# Reading a strand-and-helix interface on a phage head protein

The target is a Mu-like prophage major head subunit gpT family protein from Gammaproteobacteria, and the binder is a 72-residue minibinder.

Target sequence: GKSVSNKGTKKLKVGSLAEAKASYGTARTAMRSLKDDEGASLKIRPNLLVVPPALEDDANYLMTAGKFPDGTPNPYRNTAEVLVMPELASDSAWFLFDTTKPVKPLIYQLRKKP

Starting binder sequence: QEYEIESKHINAVYASFDLGDFVIDISKNKDDKDKKTRFRLKFNDSISEKEAEEIFKELKKVAKVIDKRFEQ

The predicted pose of the binder on its target:
């Protein structure tokens, strides 16, 4: 299987396209690019953005705003539902999940990178 | 260190934490064909045991909430 690496811990930042792409966009692209051991796409559809309360406003902004503050169109609008979890111990950790109902469950394997 | 999380509703996860550079390996158990998905967490050498336990506890909390939300 393929592994998902969280190198360089990217805090969620949504003040510009560049910041959103570097954080949320990186996670979304990594998940959508996942393939099985034979190179076939796992067809991952990231649909749920989980954040602590400290990031609620930023997450909601990213999912609903048509444009960033500088007027650049927001391509991440409506790409995920926001779930705010007060139970998270961190004020800055965040998660992107695929919780869609597949026609058949796929065996999904992540491996540590050397 | 290997940890496992069971989930009925999670196909994939990407997690971002307040920790330095690290790699989380998440793998499904190939033998689980009963609608449950098990994710193994494998942490690289830059992650201490204490940090790995903190990450595991957070992911387990999130997975539990997600499974309850989508149980219906």
């Amino acid at each position: 299987g393929k592994s998902v690496s969280n190198k360089g811990t990217k805090k969620l930042k949504v003040g510009s396209l560049a910041e959103a792409k570097a954080s949320y966009g990186t996670a979304r692209t990594a998940m959508r690019s996942l393939k099985d051991d034979e190179g076939a796409s796992l067809k991952i559809r990231p649909n749920l953005l989980v954040v602590p309360p400290a990031l609620e406003d930023d997450a909601n902004y990213l999912m609903t705003a048509g444009k960033f503050p500088d007027g650049t169109p927001n391509p991440y609008r409506n790409t995920a539902e926001v779930l705010v979890m007060p139970e998270l111990a961190s004020d800055s950790a965040w998660f992107l999940f695929d919780t869609t109902k597949p026609v058949k469950p796929l065996i999904y394997q992540l491996r540590k990178k050397p | 260190q290997e940890y496992e999380i069971e989930s009925k509703h999670i196909n994939a996860v990407y997690a971002s934490f307040d920790l330095g550079d690290f790699v989380i390996d998440i793998s499904k158990n190939k033998d689980d064909k009963d609608k449950k998905t098990r994710f193994r967490l494998k942490f690289n050498d830059s992650i201490s045991e204490k940090e790995a336990e903190e990450i595991f506890k957070e992911l387990k909390k999130v997975a539990k909430v997600i499974d309850k939300r989508f149980e219906q």

Structures and changes in binding alike are computed here, not measured.

## The central strand and the helix face

What happens when the binder's strand residue Tyr14 becomes threonine (Y14T), while V23I alters a loop and V62F alters the helix? This variant is much less likely to bind, by the model, so the starting design remains the parent. In the parent, Tyr14 lies against the target's Ala27, Ala30 and Met31. Thr14 keeps the backbone pairing with target Leu96 and gains a hydrogen bond to Asn6, but loses both alanines. Ile23 moves from the target's Ser5 to Lys7, and Phe62 gives up Val50 and Phe97 while reaching Leu88. Losing the broad tyrosine ring may contribute, though the three edits cannot be separated.

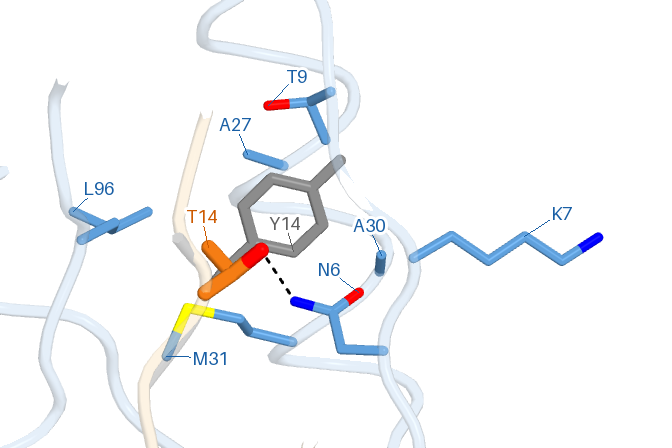
Close-up of Y14T with the target's Asn6, Ala27, Ala30, Met31 and Leu96; the old side chain is gray, the new one orange and the target's residues blue. These views use one predicted model apiece and draw its polar contacts as dashes; the text counts only contacts that most of the models share.

Can a charge replace the greasy side chain at binder position 10, in a variant that combines I10K with S27T and R69K? It is expected to hurt badly, and the parent stays as it was. Ile10, in a loop leading into the strand, rests on target Phe97; Lys10 touches Val103 instead. The whole binder shifts, and Asn11 and Ala12 lose their backbone pairing with target Asp98. Lys69 keeps the helix's salt bridge to Glu81 but not the contact with Leu83, while residue 27 has no lasting target contact either way. A charged group is probably a poor match for Phe97, but the edits came together.

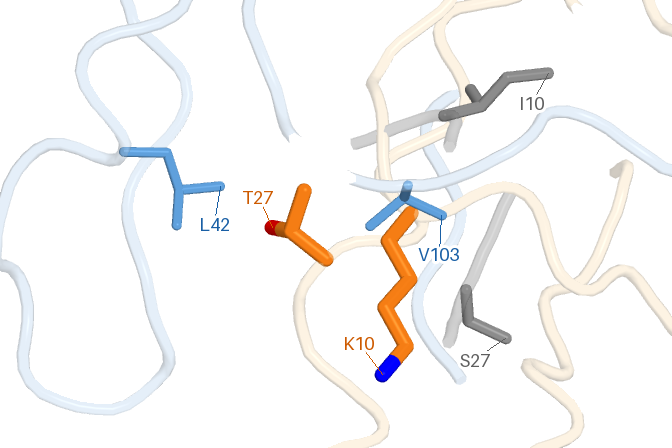
Close-up of I10K and S27T, with the old binder laid onto the new pose and the target's Leu42 and Val103 drawn.

How does the interface respond to A12G in the strand together with V62T and F70E on the helix? By the model, this variant is far less likely to bind than the parent, which is kept. Ala12 pairs with target Asp98 through its backbone and touches Ile44. Val62 sits among Val50, Met85, Phe95 and Phe97, and Phe70 covers Leu48 and Thr99. The model does not settle on a placement for the variant, so its new contacts cannot be read. Two of the edits put polar or charged groups where the parent has greasy ones, a likely but unproven source of the trouble.

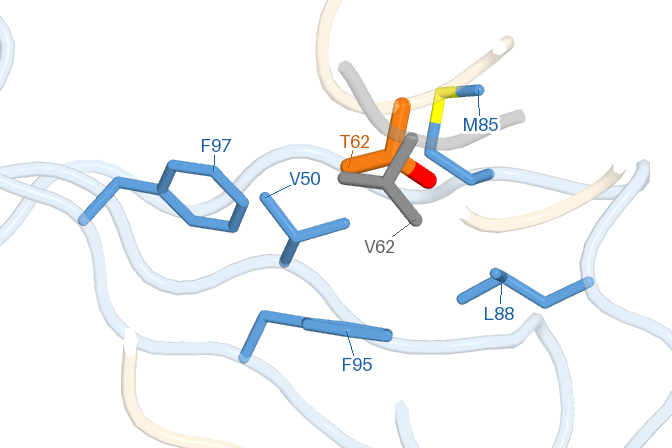
Close-up of V62T with the target's Val50, Met85, Leu88, Phe95 and Phe97.

Is there room for a larger side chain at helix position 66, tested by I66F alone? The edit is expected to hurt severely, so Ile66 stays in the parent. It lies against target Leu48 and Phe97, deep in the greasy contact between helix and target. No reliable placement emerges for Phe66, and its contacts remain unknown. Both side chains are greasy, so the loss is more plausibly about size or shape than polarity.

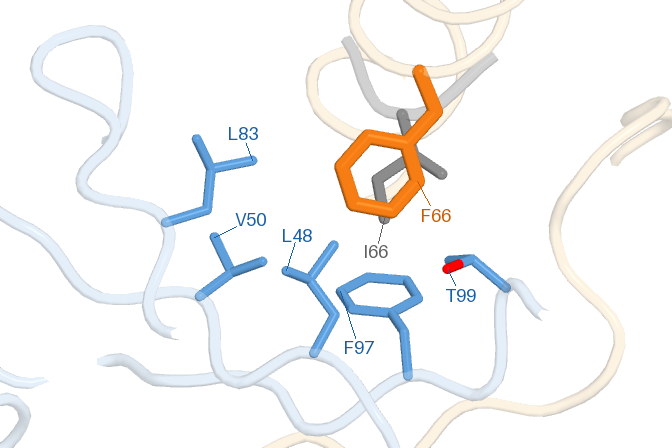
Close-up of I66F with the target's Leu48, Val50, Leu83, Phe97 and Thr99.

## The strand edge and the helix's charged side

Does a bulkier greasy residue suit strand position 12, when A12V is joined by D25Q and K28R? The variant is less likely to bind, by the model, and none of its edits is carried forward. Val12 keeps the backbone pairing with target Asp98 and touches Met31 and Leu34 as well as Ile44, which was Ala12's only side-chain neighbor. Residue 25 has no lasting target contact before or after, while Arg28 newly meets Leu106. The pose also shifts. The added contacts do not explain the decline, and no single edit can be blamed.

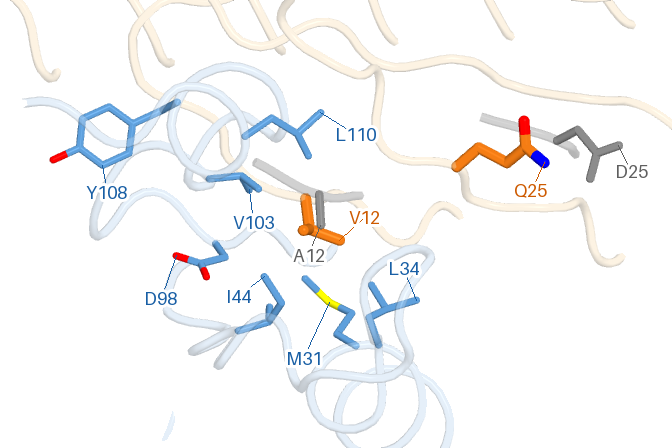
Close-up of A12V and D25Q with the target's Met31, Leu34, Ile44, Asp98 and Val103.

What does the helix lose if Lys61 becomes proline, K61P, with nothing else changed? Binding is expected to suffer plainly, and the parent keeps its lysine. Lys61 lies along target Glu87, and its side chain hydrogen-bonds to that residue's backbone. Pro61 has only a faint contact with Met85, and the binder shifts, bringing Val13 onto Phe95 and Val23 onto Leu34. Proline fits poorly inside a helix, which may explain why these new contacts do not compensate.

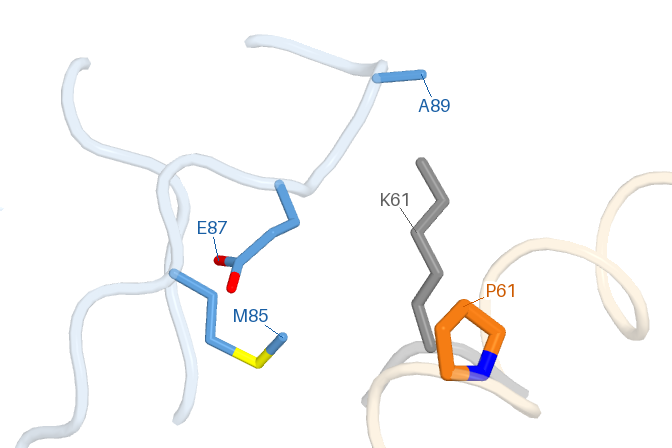
Close-up of K61P with the target's Met85, Glu87 and Ala89.

Could a long, greasy side chain stand in for the small polar one at strand position 16, as in S16M? The model expects almost no difference, and Ser16 remains in the parent. Ser16 hydrogen-bonds to the backbone of target Lys10 and to Trp94, besides pairing with Trp94 through its own backbone. Met16 keeps that pairing and spreads over Thr9, Lys10, Lys11 and Trp94, but the side-chain hydrogen bonds go. Asp18 also loses its bond to Ser92. Wider contact may roughly offset the lost polar ones.

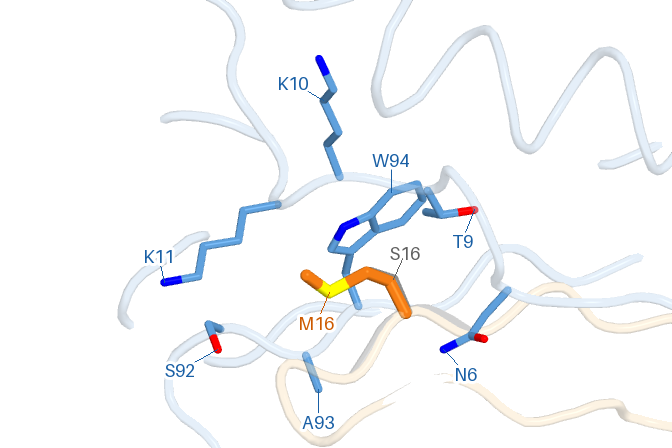
Close-up of S16M with the target's Thr9, Lys10, Lys11, Ser92 and Trp94.

## The strand's entry and the start of the helix contact

What if position 10 carries arginine, I10R, alongside F43V and the helix edit E58Q? This variant is far less likely to bind, by the model, and the parent is unchanged. Arg10 leaves target Phe97 for slight contact with Leu42 and Val103. Glu58 touches Leu88 and Ala89 and hydrogen-bonds to the backbone of Ala89 and Ser90; Gln58 retains only the bond at Ala89. Position 43 makes no lasting target contact in either form. The binder slides, and Asn11 loses its pairing with Asp98. Charge beside the target's greasy surface is a plausible problem, but the edits are not isolated.

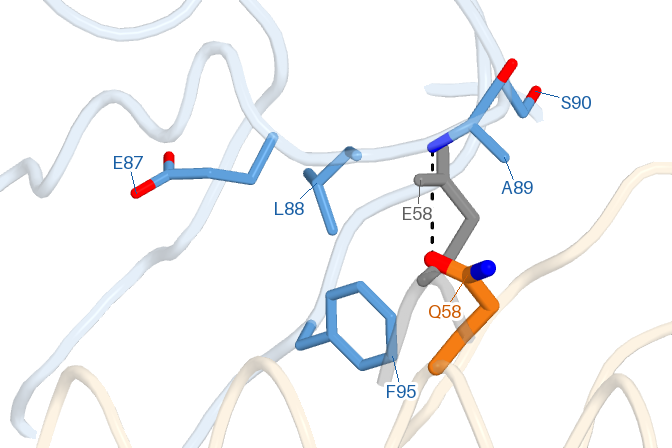
Close-up of E58Q with the target's Glu87, Leu88, Ala89, Ser90 and Phe95.

Can helix position 59 take a lysine, with L59K as the only edit? It is expected to hurt badly, so Leu59 is retained. Both side chains lie against target Phe95, yet the pose shifts with lysine. Keeping a neighbor is evidently not enough here; the likely reason is that a charged group is less at home than leucine against an aromatic ring.

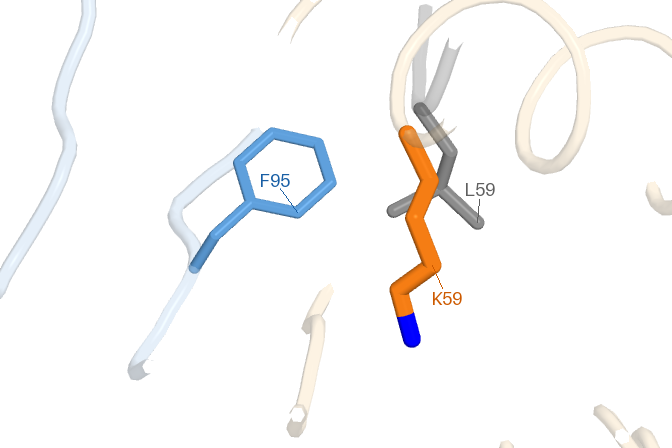
Close-up of L59K with the target's Phe95.

Does an aromatic ring do better at position 10, when I10Y is combined with L19K and E58A? The variant is less likely to bind, by the model, and the parent holds. Tyr10 stays on target Phe97 and adds Thr99. Lys19, like Leu19, has no lasting target contact. Ala58, however, only grazes Leu88 and Phe95, without Glu58's hydrogen bonds to the backbone of Ala89 and Ser90. The pose moves too. Removing the acid may outweigh the extra contact at position 10, but this variant cannot prove it.

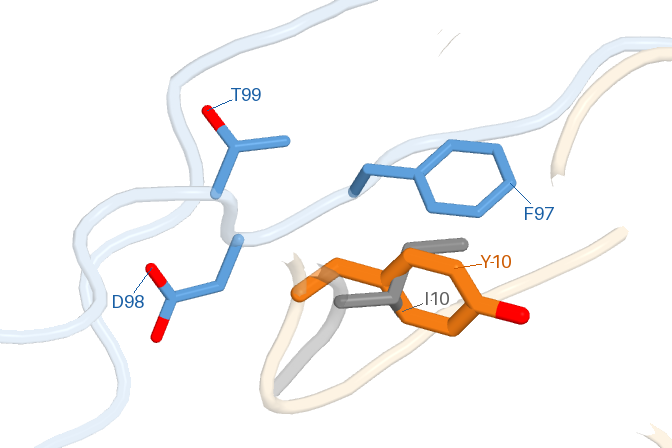
Close-up of I10Y with the target's Phe97, Asp98 and Thr99.

## The strand's two faces and the nearby loop

Must position 14 be tyrosine, or will histidine serve, as in Y14H alone? The model sees practically no change, and Tyr14 stays in the parent. His14 keeps the backbone pairing with target Leu96 and still touches Ala27 and Met31. It loses Ala30 but meets Val4 and Thr9. Both residues are aromatic, which may be why the exchange is tolerated.

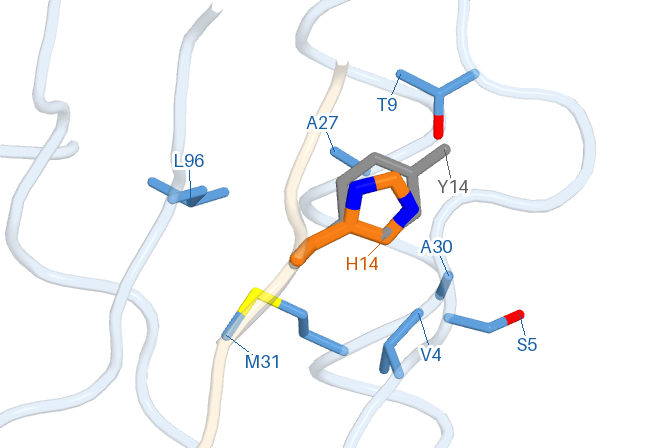
Close-up of Y14H with the target's Val4, Thr9, Ala27, Met31 and Leu96.

How much depends on the loop residue Phe22, if F22I is the only edit? Very little, as the model sees it: binding is expected to be about the same, and the parent is kept. Phe22 has only slight contact with target Asn6 and Lys7, and Ile22 has only a trace at Lys7. A side chain so lightly engaged probably has little to lose.

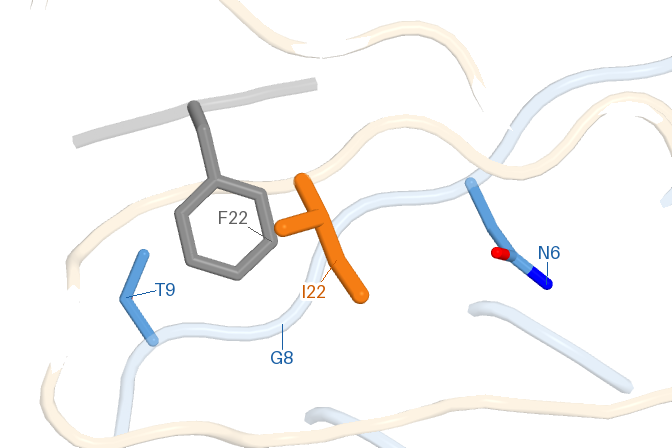
Close-up of F22I with the target's Asn6, Gly8 and Thr9.

What follows when V13R puts a charge in the strand, accompanied by F22Y and F39Y? Binding is expected to be much weaker, and the parent remains. Val13 rests on target Phe97, whereas Arg13 finds no lasting contact. Tyr22 keeps a slight touch on Asn6, and Tyr39 reaches lightly toward Val103 and Leu106. As the pose shifts, Tyr14 loses Ala30 and Ser16 loses its hydrogen bond to Trp94. Swapping a greasy residue for a charged one is a reasonable suspect, though not an isolated one.

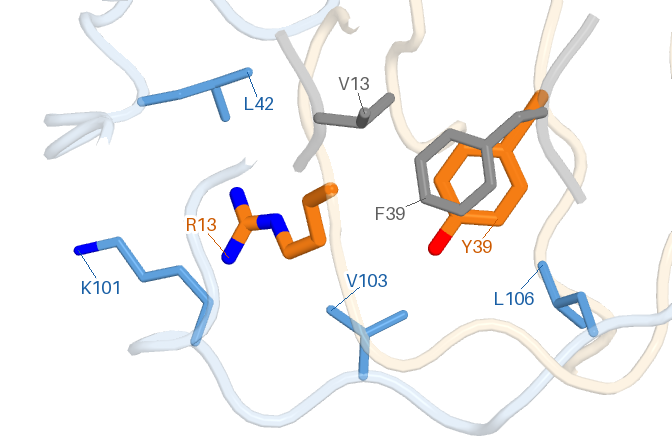
Close-up of V13R and F39Y, with the old binder laid onto the new pose and the target's Leu42, Lys101, Val103 and Leu106 drawn.

Would a longer polar side chain work at strand position 15, in A15Q? This single edit makes the binder less likely to bind, by the model, so Ala15 stays. Ala15 and Gln15 both touch target Phe95, and the listed contacts do not explain the decline. The added size or polarity may be unwelcome beside that ring.

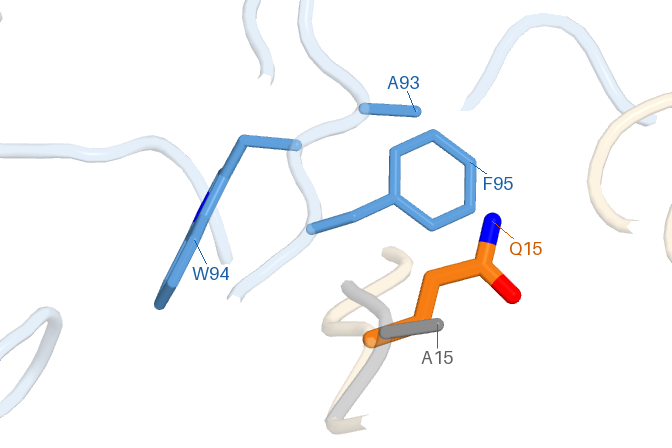
Close-up of A15Q with the target's Ala93, Trp94 and Phe95.

## Position 12, the turn and the helix acid

What does glutamine do at strand position 12, where A12Q is the sole edit? It is expected to help, and the variant becomes the new parent. Gln12 keeps the backbone pairing with target Asp98 and extends from Ile44 to Val4, Met31 and Leu34. Asp18 loses its hydrogen bond to Ser92, evidently a bearable cost. A longer side chain that is also polar may suit this edge, since Val12 gained similar neighbors without a predicted benefit in its own combination.

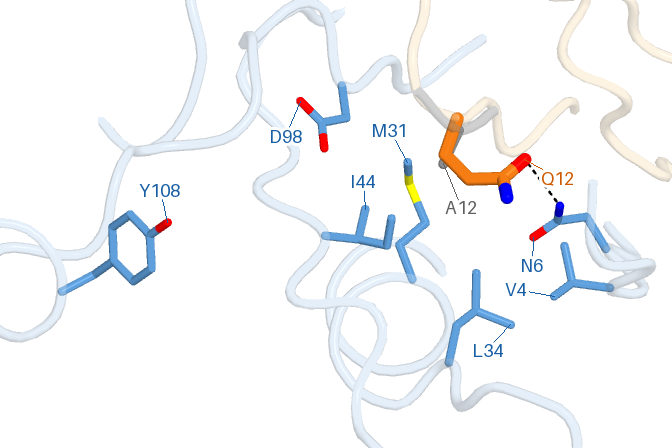
Close-up of A12Q with the target's Val4, Met31, Leu34, Ile44 and Asp98.

With Gln12 in place, what happens when F17A trims the turn, T37N changes a distant strand and E58D shortens the helix acid? The variant is far more likely to bind, by the model, and replaces the parent. Ala17 keeps target Ala93 but gives up Phe95. Asp58 preserves the hydrogen bonds to the backbone of Ala89 and Ser90, still touches Leu88 and Ala89, and adds Phe95. Residue 37 has no lasting target contact in either form. Nearby, Glu54 meets Ala89 and Ser90, and Asp18 bonds to Ser92 through its backbone. Keeping the acid while trimming bulk may help, but the gain belongs to the set.

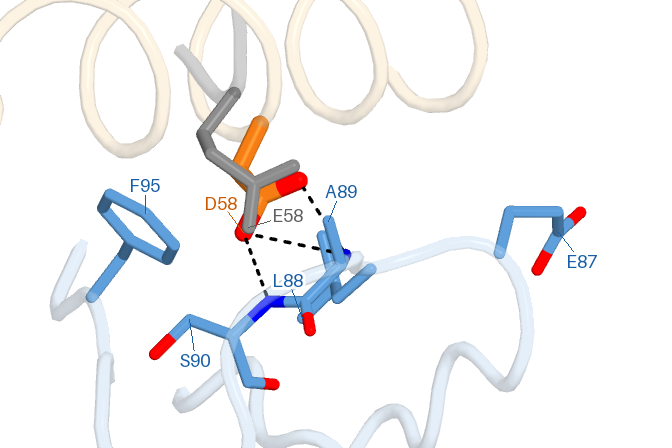
Close-up of E58D with the target's Glu87, Leu88, Ala89, Ser90 and Phe95.

This last variant is the best design overall, far more likely to bind than the starting one, by the model. It carries A12Q, F17A, T37N and E58D.

Final binder sequence: QEYEIESKHINQVYASADLGDFVIDISKNKDDKDKKNRFRLKFNDSISEKEAEEIFKDLKKVAKVIDKRFEQ

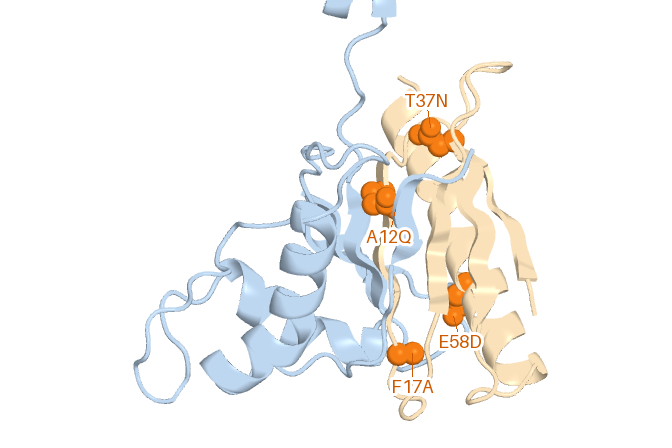
The whole final complex, with the target pale blue, the binder pale orange and the side chains that differ from the start shown as orange spheres.

## What this target wants from a binder

The predictions favor a binder strand that pairs with target Trp94, Leu96 and Asp98, backed by a greasy helix face. On that helix, Leu59, Val62 and Ile66 cover Phe95, Phe97 and their neighbors. Lysine at 59 and phenylalanine at 66 are each predicted to be very harmful alone; the warnings about position 62 come only from combinations.

On the strand, an aromatic residue suits position 14, glutamine is favored at 12, and small alanine is preferred to glutamine at 15. Position 16 accepts serine or methionine. Greasy residues look safer than charged ones at 10 and 13, although those charges were never tested alone.

Around the helix's polar edge, Lys61 is worth keeping over proline, and an acid at 58 looks useful for reaching the backbone of Ala89 and Ser90. The case for aspartate there, and for alanine at 17, rests on one combined variant. Above all, the predictions favor matching each side chain's size and polarity to its surroundings over simply collecting more contacts.